# Designing a minibinder against rubrerythrin

The target is rubrerythrin from Pseudomonadota: MKKPSEQPISTVADLLLHAYTIEREASDRYLLLGDQMSAHNNPAIADLFYRLATIEGRHADEIKSRMQGMTIPERKPWTFQWLTPESPEAADISEAHYLMKPYHALKLALMGEEQAHRFFSAIAEHSRDPELRRLAEEFAGEELGHIEMVKKLLAEHPEPGADWDYDADPPAVVD

The starting binder is: PEWFVRSIHLLEGYFILFLKTDLGNLYLAVVDKEGNVKQTFPPIEEISENLKRVIKEAVEFAKEVVKEAQ

Predicted starting complex, target first:
Amino acid sequence: MKKPSEQPISTVADLLLHAYTIEREASDRYLLLGDQMSAHNNPAIADLFYRLATIEGRHADEIKSRMQGMTIPERKPWTFQWLTPESPEAADISEAHYLMKPYHALKLALMGEEQAHRFFSAIAEHSRDPELRRLAEEFAGEELGHIEMVKKLLAEHPEPGADWDYDADPPAVVD
Amino acid sequence: PEWFVRSIHLLEGYFILFLKTDLGNLYLAVVDKEGNVKQTFPPIEEISENLKRVIKEAVEFAKEVVKEAQ
Repeated sequence: MKKPSEQPISTVADLLLHAYTIEREASDRYLLLGDQMSAHNNPAIADLFYRLATIEGRHADEIKSRMQGMTIPERKPWTFQWLTPESPEAADISEAHYLMKPYHALKLALMGEEQAHRFFSAIAEHSRDPELRRLAEEFAGEELGHIEMVKKLLAEHPEPGADWDYDADPPAVVD
Repeated sequence: PEWFVRSIHLLEGYFILFLKTDLGNLYLAVVDKEGNVKQTFPPIEEISENLKRVIKEAVEFAKEVVKEAQ
């Protein structure tokens, strides 16, 4: 079990491989969230996630092209990426609506972007290799841009209130 | 398939896991604090014992991290 700040990045090729993986997984995650919103009859929100997937996919493609001609080590198995929980005391255990609400999907997206930003920021702050620091600063800046974009969307889709009643309320049966 | 937990989020009392297989397929799972899978997307027709073990390990790890952050 490893803490997020213990990632051993020592070469440009290794950093680029991690950056590509992060951007590719972000794009895949946005496609999944888009499909989820579409399946739950939220097509406008699905479109927003598909646009984000396109942005992240272009970033991944750009990184891939920068790796062209490099000898890239065979990838290691996937590792955990732990994200700081928002608040354990804010629990609402009555809901199975997580995947149906734009707010919650956008919160998940923001958490992912913040983790990616923390990853690159830690490398930029602690690496002794000037080239690794410069690249990590570049990627951290890109992730900050993604964070601002998702925050703007989140502000347009506030936390659901008691008036989310277009259909039946959450189950009211006594538990 | 072989399962990997890519990320864990605590959101409104549930653990939200992004899961990936060794073939690259991505899934989202809503999991309670006991490690019970409440929902997945795409749907997982049969949750294998290996996946249950992976999920429970991830939830116990996440609980430990939350406890240390307090």

All structures and effects described here are computed predictions, and none has been confirmed by experiment.

## What does leucine in place of the binder's Phe41 do?

The substitution is predicted to be damaging, so the starting design remains the incumbent. On the binder's fourth strand, Phe41 lies against the target's helical residues Leu32, Asp35, Gln36 and Ala39. Leucine keeps only Gln36 and picks up Met100, which suggests that the broad ring covers this helix better.

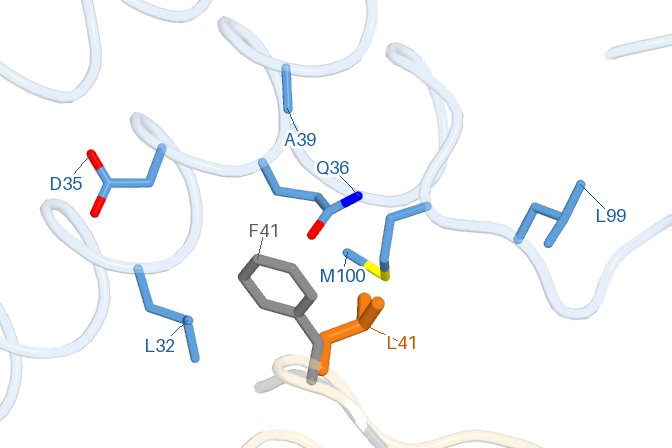
Leucine in place of Phe41 near target Leu32, Gln36 and Met100, with the old side chain gray, the new one orange and target residues blue. Throughout, dashed lines are the polar contacts of just the one model drawn; a bond that most other predictions lack is treated as absent in the text.

## How does threonine in place of the binder's Glu12 fare?

Predicted affinity is lower, and the incumbent stays. This loop glutamate hydrogen-bonds to the target's His104, though it also sits near the like-charged Glu159. Threonine removes that repulsion but loses the bond and only grazes target Ala90. The binder shifts, breaking the salt bridge from its Lys20 to target Asp28.

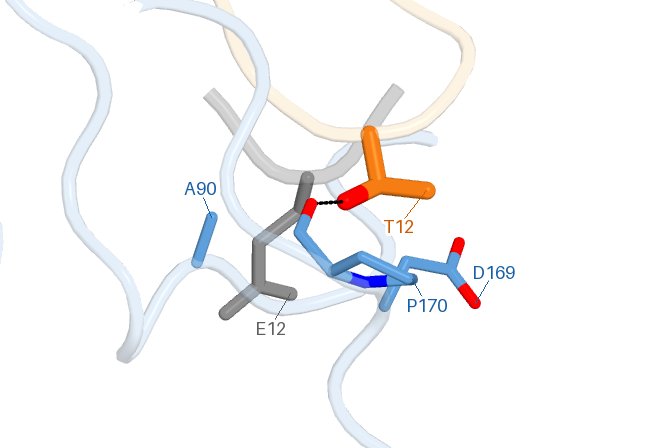
Threonine in place of Glu12 near target Ala90, with the old binder laid onto the new pose.

## What about tyrosine in place of Ile8, threonine in place of Glu12 and glutamine in place of Phe18?

This step is expected to hurt badly, and it is dropped. The variant has no reliable pose, so its contacts are unknown. In the incumbent's sheet, Ile8 rests on target Trp82, and Phe18 on target Arg29, Leu32 and Leu33. Disturbing both patches along with the loop may be too much, but the blame cannot be divided.

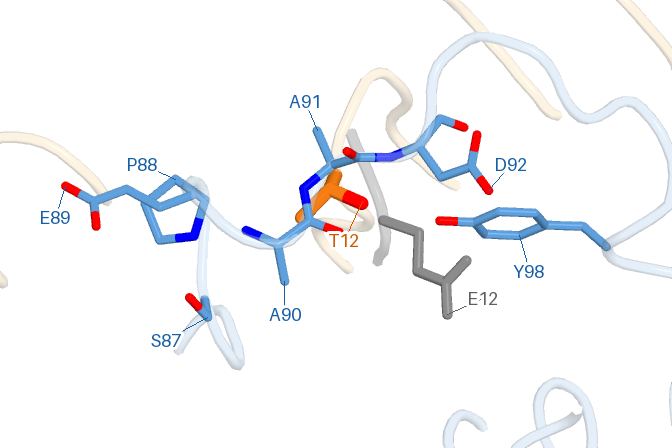
Threonine in place of Glu12, laid onto the earlier pose near target Glu89, Ala90 and Tyr98.

## Can the first strand take valine in place of Ser7 and valine in place of Leu10?

The predicted effect is negative, leaving the incumbent unchanged. Binder Leu10 sits against target Pro85 and Pro88, whereas the shorter valine only brushes Leu83 and Pro85. Binder position 7 loses a faint touch on target Gln81. The pose moves, and binder Leu11 leaves target His104 and Leu108, so the cost may extend beyond the substituted sites.

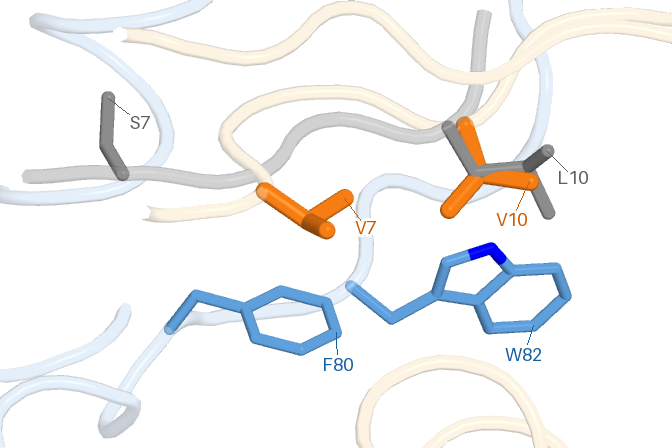
Valines in place of Ser7 and Leu10 with target Phe80 and Trp82, the old binder laid onto the new pose.

## What follows from lysine in place of Leu28, histidine in place of Gln39 and glutamine in place of Ala62?

The trio is predicted to be very harmful and is discarded. Binder Leu28 and Gln39, on neighboring strands, both contact target Leu99, while Ala62 in the binder's helix meets target Trp82. Putting a charge and a bulkier polar group against these nonpolar surfaces could be costly, but no dependable pose emerges to show it.

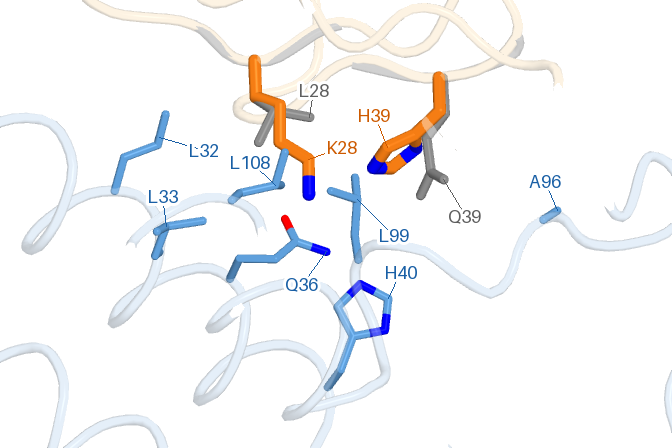
Lysine in place of Leu28 and histidine in place of Gln39, laid onto the earlier pose near target Leu32, Gln36 and Leu99.

## How does the second strand respond to aspartate in place of Phe18?

Predicted affinity falls, so phenylalanine stays. Aspartate forms a salt bridge with target Arg29 but gives up the ring's packing on Arg29, Leu32 and Leu33. Binder Lys20 also loses its bridge to target Asp28. A charge pair seems a poor trade for covering this largely hydrophobic patch.

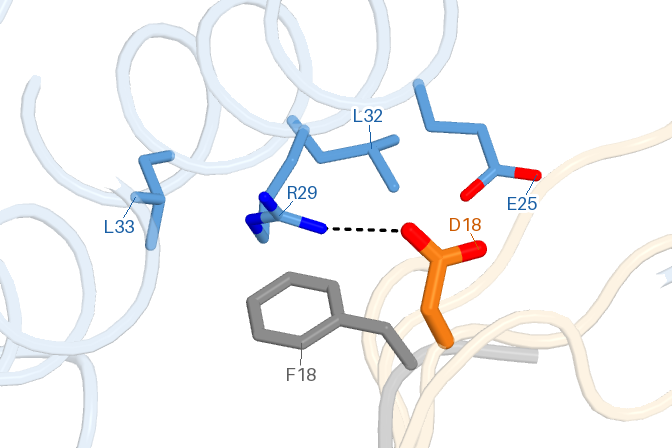
Aspartate in place of Phe18 near target Glu25, Arg29, Leu32 and Leu33.

## What happens with valine in place of Phe18 and phenylalanine in place of Ala58?

The pair is predicted to be severely damaging, and the incumbent stands. No trustworthy pose is found. Valine may be too short to span the patch under binder Phe18, and a ring at helix position 58 may crowd target Phe80, which the alanine already touches.

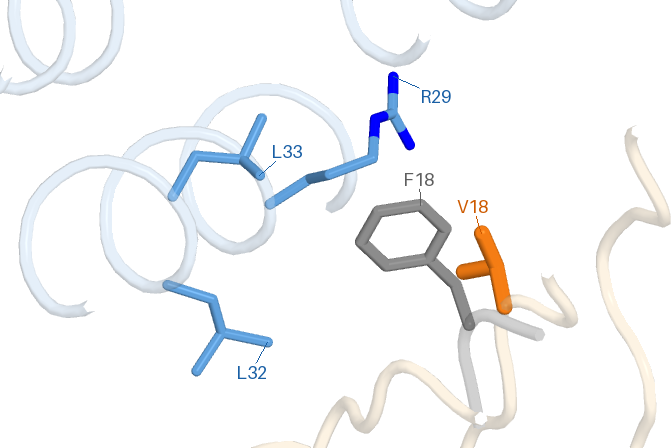
Valine in place of Phe18 near target Arg29, Leu32 and Leu33.

## What comes of leucine in place of Ile8, glutamine in place of Tyr14 and isoleucine in place of Leu28?

These sheet substitutions are predicted to be tolerated but bring no clear gain, so they are not kept. Binder Leu8 leaves target Trp82 and skims Leu83. Binder Gln14 still rests on target Ile93, without tyrosine's hydrogen bond to its backbone. Binder Ile28 trades target Leu99 for Leu32. The lost contacts appear dispensable, at least in this combination.

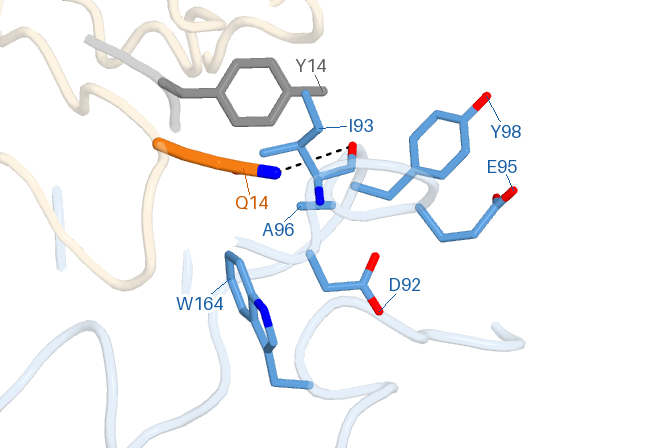
Glutamine in place of Tyr14 near target Ile93 and Tyr98.

## What does glutamine in place of the binder's Leu28 do?

It is predicted to be advantageous, and this variant becomes the incumbent. The third-strand leucine packs against target Leu99, while glutamine hydrogen-bonds to target Gln36. An uncharged amide can both donate and accept hydrogen bonds, and that pairing plausibly outweighs the lost nonpolar contact.

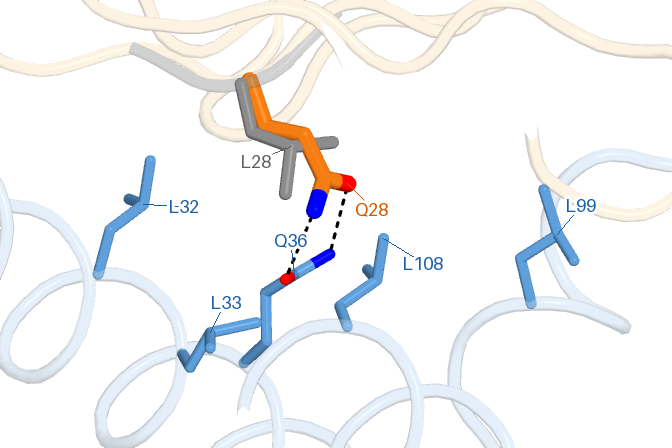
Glutamine in place of Leu28 near target Leu32, Gln36 and Leu99.

## How do alanine in place of Leu11 and leucine in place of Tyr14 fare?

Predicted affinity is much lower, and neither is kept. At the end of the binder's first strand, Leu11 nestles against target Leu99, His104 and Leu108. The pose shifts in the variant, leaving the small alanine against target Ile93 instead. Binder Leu14 also touches Ile93 but cannot hydrogen-bond to its backbone. Losing Leu11's bulk is a plausible cause, though this step does not isolate it.

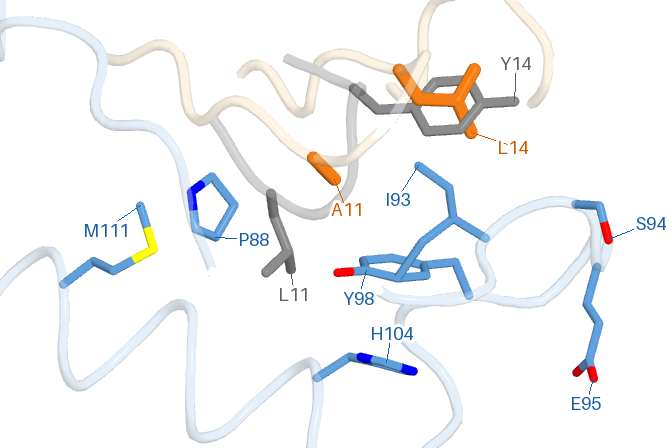
Alanine in place of Leu11 and leucine in place of Tyr14 near target Ile93, Tyr98 and His104.

## What about isoleucine in place of Leu10 and phenylalanine in place of Lys20?

The predicted effect is strongly negative, so the incumbent holds. Binder Leu10 has only glancing contacts by now, and isoleucine gains packing on target Leu83 and a backbone hydrogen bond with Thr84. However, Phe20 on the binder's second strand finds no lasting partner to replace lysine's salt bridge with target Asp28. Binder Leu11 also comes off target His104 and Leu108, so losses elsewhere seem to swamp the local gain.

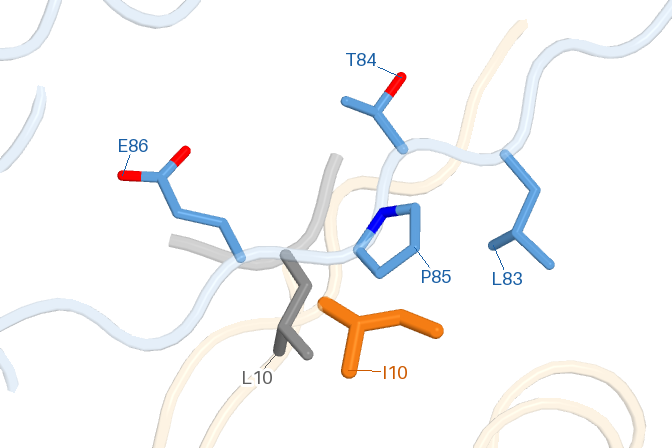
Isoleucine in place of Leu10 near target Leu83, Thr84 and Pro85.

## Can the binder take aspartate in place of Glu12 and leucine in place of Tyr14?

The pair is predicted to be harmless, though no better, and is not adopted. Like the incumbent's glutamate, aspartate touches target Ile93 and lies near Glu159. It adds a hydrogen bond to target His104 but also approaches the negative Glu86. Binder Leu14 has no stable target contact. That this costs so little points to Ala11 as the likelier problem in the earlier pairing with Leu14.

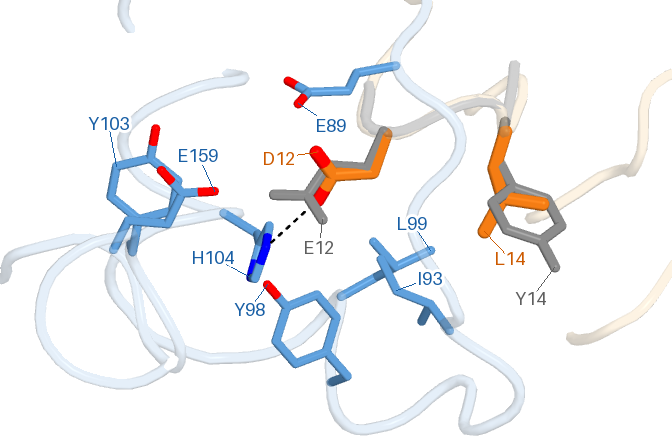
Aspartate in place of Glu12 and leucine in place of Tyr14 near target Ile93, His104 and Glu159.

## What follows from lysine in place of the binder's Gln28?

Lysine is expected to hurt greatly, and glutamine stays. The incumbent's hydrogen bond to target Gln36 gives way to a variant with no credible pose. Both designs carrying Lys28 share this result, suggesting that a positive charge sits badly among the target's nearby leucines.

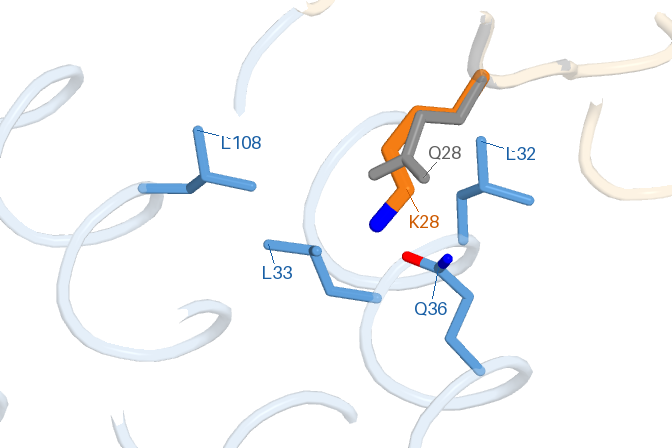
Lysine in place of Gln28, laid onto the earlier pose near target Leu32, Leu33, Gln36 and Leu108.

## What happens with alanine in place of Ser7, methionine in place of Phe18 and serine in place of Ala62?

This step is predicted to be harmful and is set aside. Binder Met18 keeps target Arg29 and Leu32 but misses Leu33. Binder position 7 is marginal to the interface either way, and position 62 has no consistent contact before or after. Thinner coverage by the flexible methionine is a reasonable suspect, though it is not tested alone.

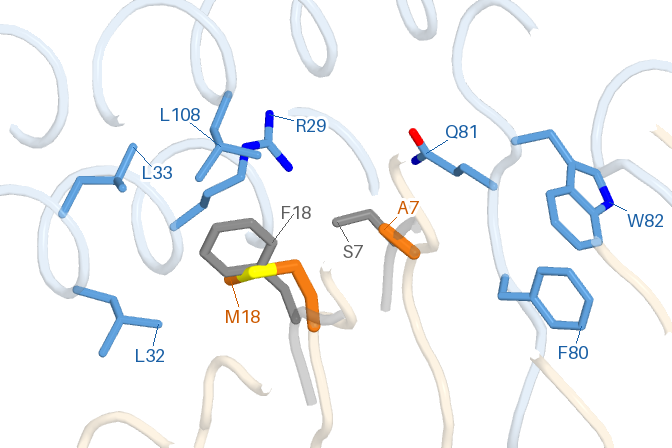
Methionine in place of Phe18 and alanine in place of Ser7 near target Arg29, Leu32, Leu33 and Gln81.

## How do isoleucine in place of Phe4 and isoleucine in place of Gln28 fare?

Predicted affinity drops, and the incumbent remains. On the binder's first strand, Phe4 reaches target Pro77, while isoleucine makes no steady contact. Binder Ile28 swaps the hydrogen bond to target Gln36 for packing on Leu32. Either loss could account for the result.

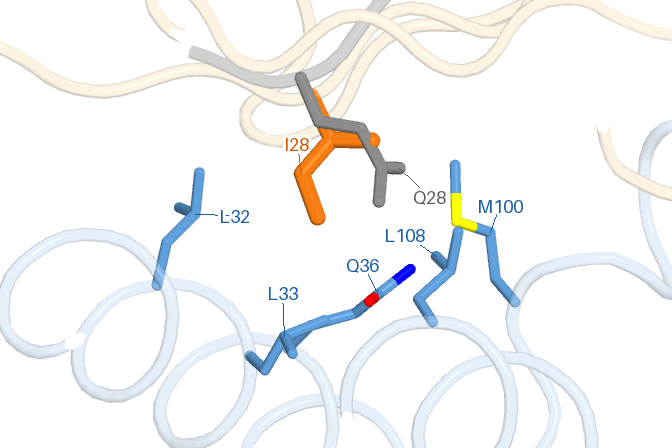
Isoleucine in place of Gln28 near target Leu32, Leu33 and Gln36.

## What comes of phenylalanine in place of His9 and arginine in place of Pro43?

The pair is expected to help, and both enter the incumbent. On the binder's first strand, His9 contacts only target Leu108. Phenylalanine keeps that contact and extends to Arg29, Leu83, Met111 and Gly112, apparently filling a mostly nonpolar pocket. Binder loop position 43 does not engage the target in either form. The contacts thus point to Phe9, although an indirect contribution from Arg43 cannot be excluded.

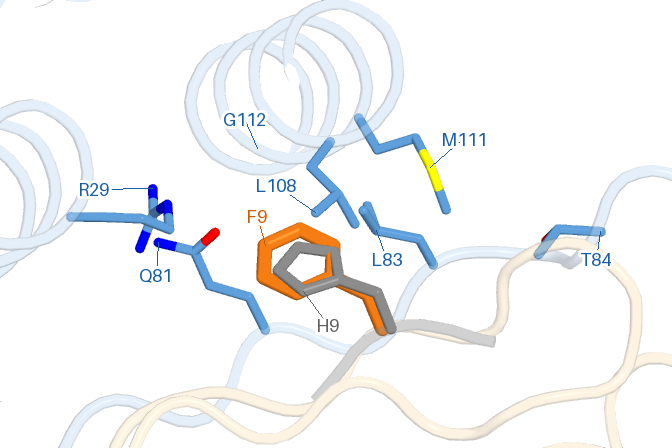
Phenylalanine in place of His9 near target Arg29, Leu83, Leu108, Met111 and Gly112.

## What about glutamate in place of Pro1, tyrosine in place of Phe15 and glycine in place of Ala62?

The predicted effect is positive, and all three are carried forward. Binder positions 1, at the terminus, and 15, on the second strand, have no steady target contact before or after. Gly62 only grazes target Trp82, which the incumbent's alanine packs against. These local contacts do not explain the gain. Elsewhere, binder Arg6 moves its salt bridge from target Glu25 to Asp28, and binder Ser7 gains a hydrogen bond to Glu25, so the effect may be indirect.

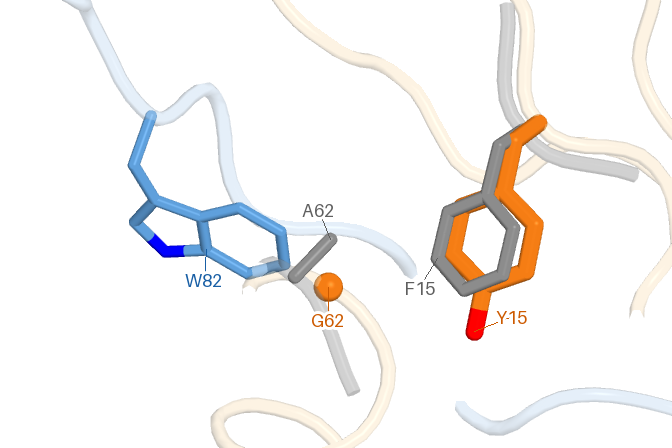
Glycine in place of Ala62 and tyrosine in place of Phe15, with target Trp82.

## The resulting design

The best design carries Glu1, Phe9, Tyr15, Gln28, Arg43 and Gly62. Its interface is confidently modelled, and its predicted affinity is much higher than the starting design's.

Its sequence is: EEWFVRSIFLLEGYYILFLKTDLGNLYQAVVDKEGNVKQTFPRIEEISENLKRVIKEAVEFGKEVVKEAQ

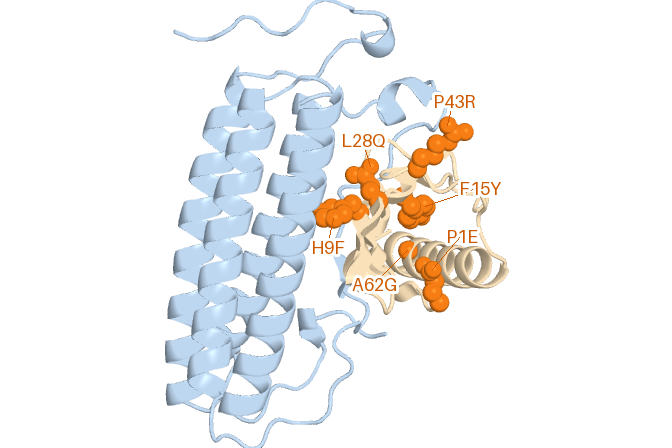
The whole final complex, with the target pale blue, the binder pale orange and side chains that differ from the start as orange spheres.

## What this target wants from a binder

The predictions favor large hydrophobic side chains on the binder's sheet. Phe9 occupies the pocket by target Leu83, Leu108 and Met111, and Leu11 rests on target His104 and Leu108. Phe18 and Phe41 cover the target helix from Arg29 to Ala39. From the binder's helix, Phe61 and Val65 pack on target Trp82, though neither is varied here.

Polar groups are favored at particular spots: a neutral amide at binder position 28 for target Gln36, and Arg6, Ser7 and Lys20 facing the target's acidic Glu25 and Asp28. Binder position 12 accommodates either acidic residue, and position 14 appears forgiving.

The predictions argue against lysine at binder position 28, threonine at 12, and giving up the rings at 18 or 41. On evidence from combined substitutions, they also discourage shrinking Leu11 or replacing Lys20 with an aromatic residue.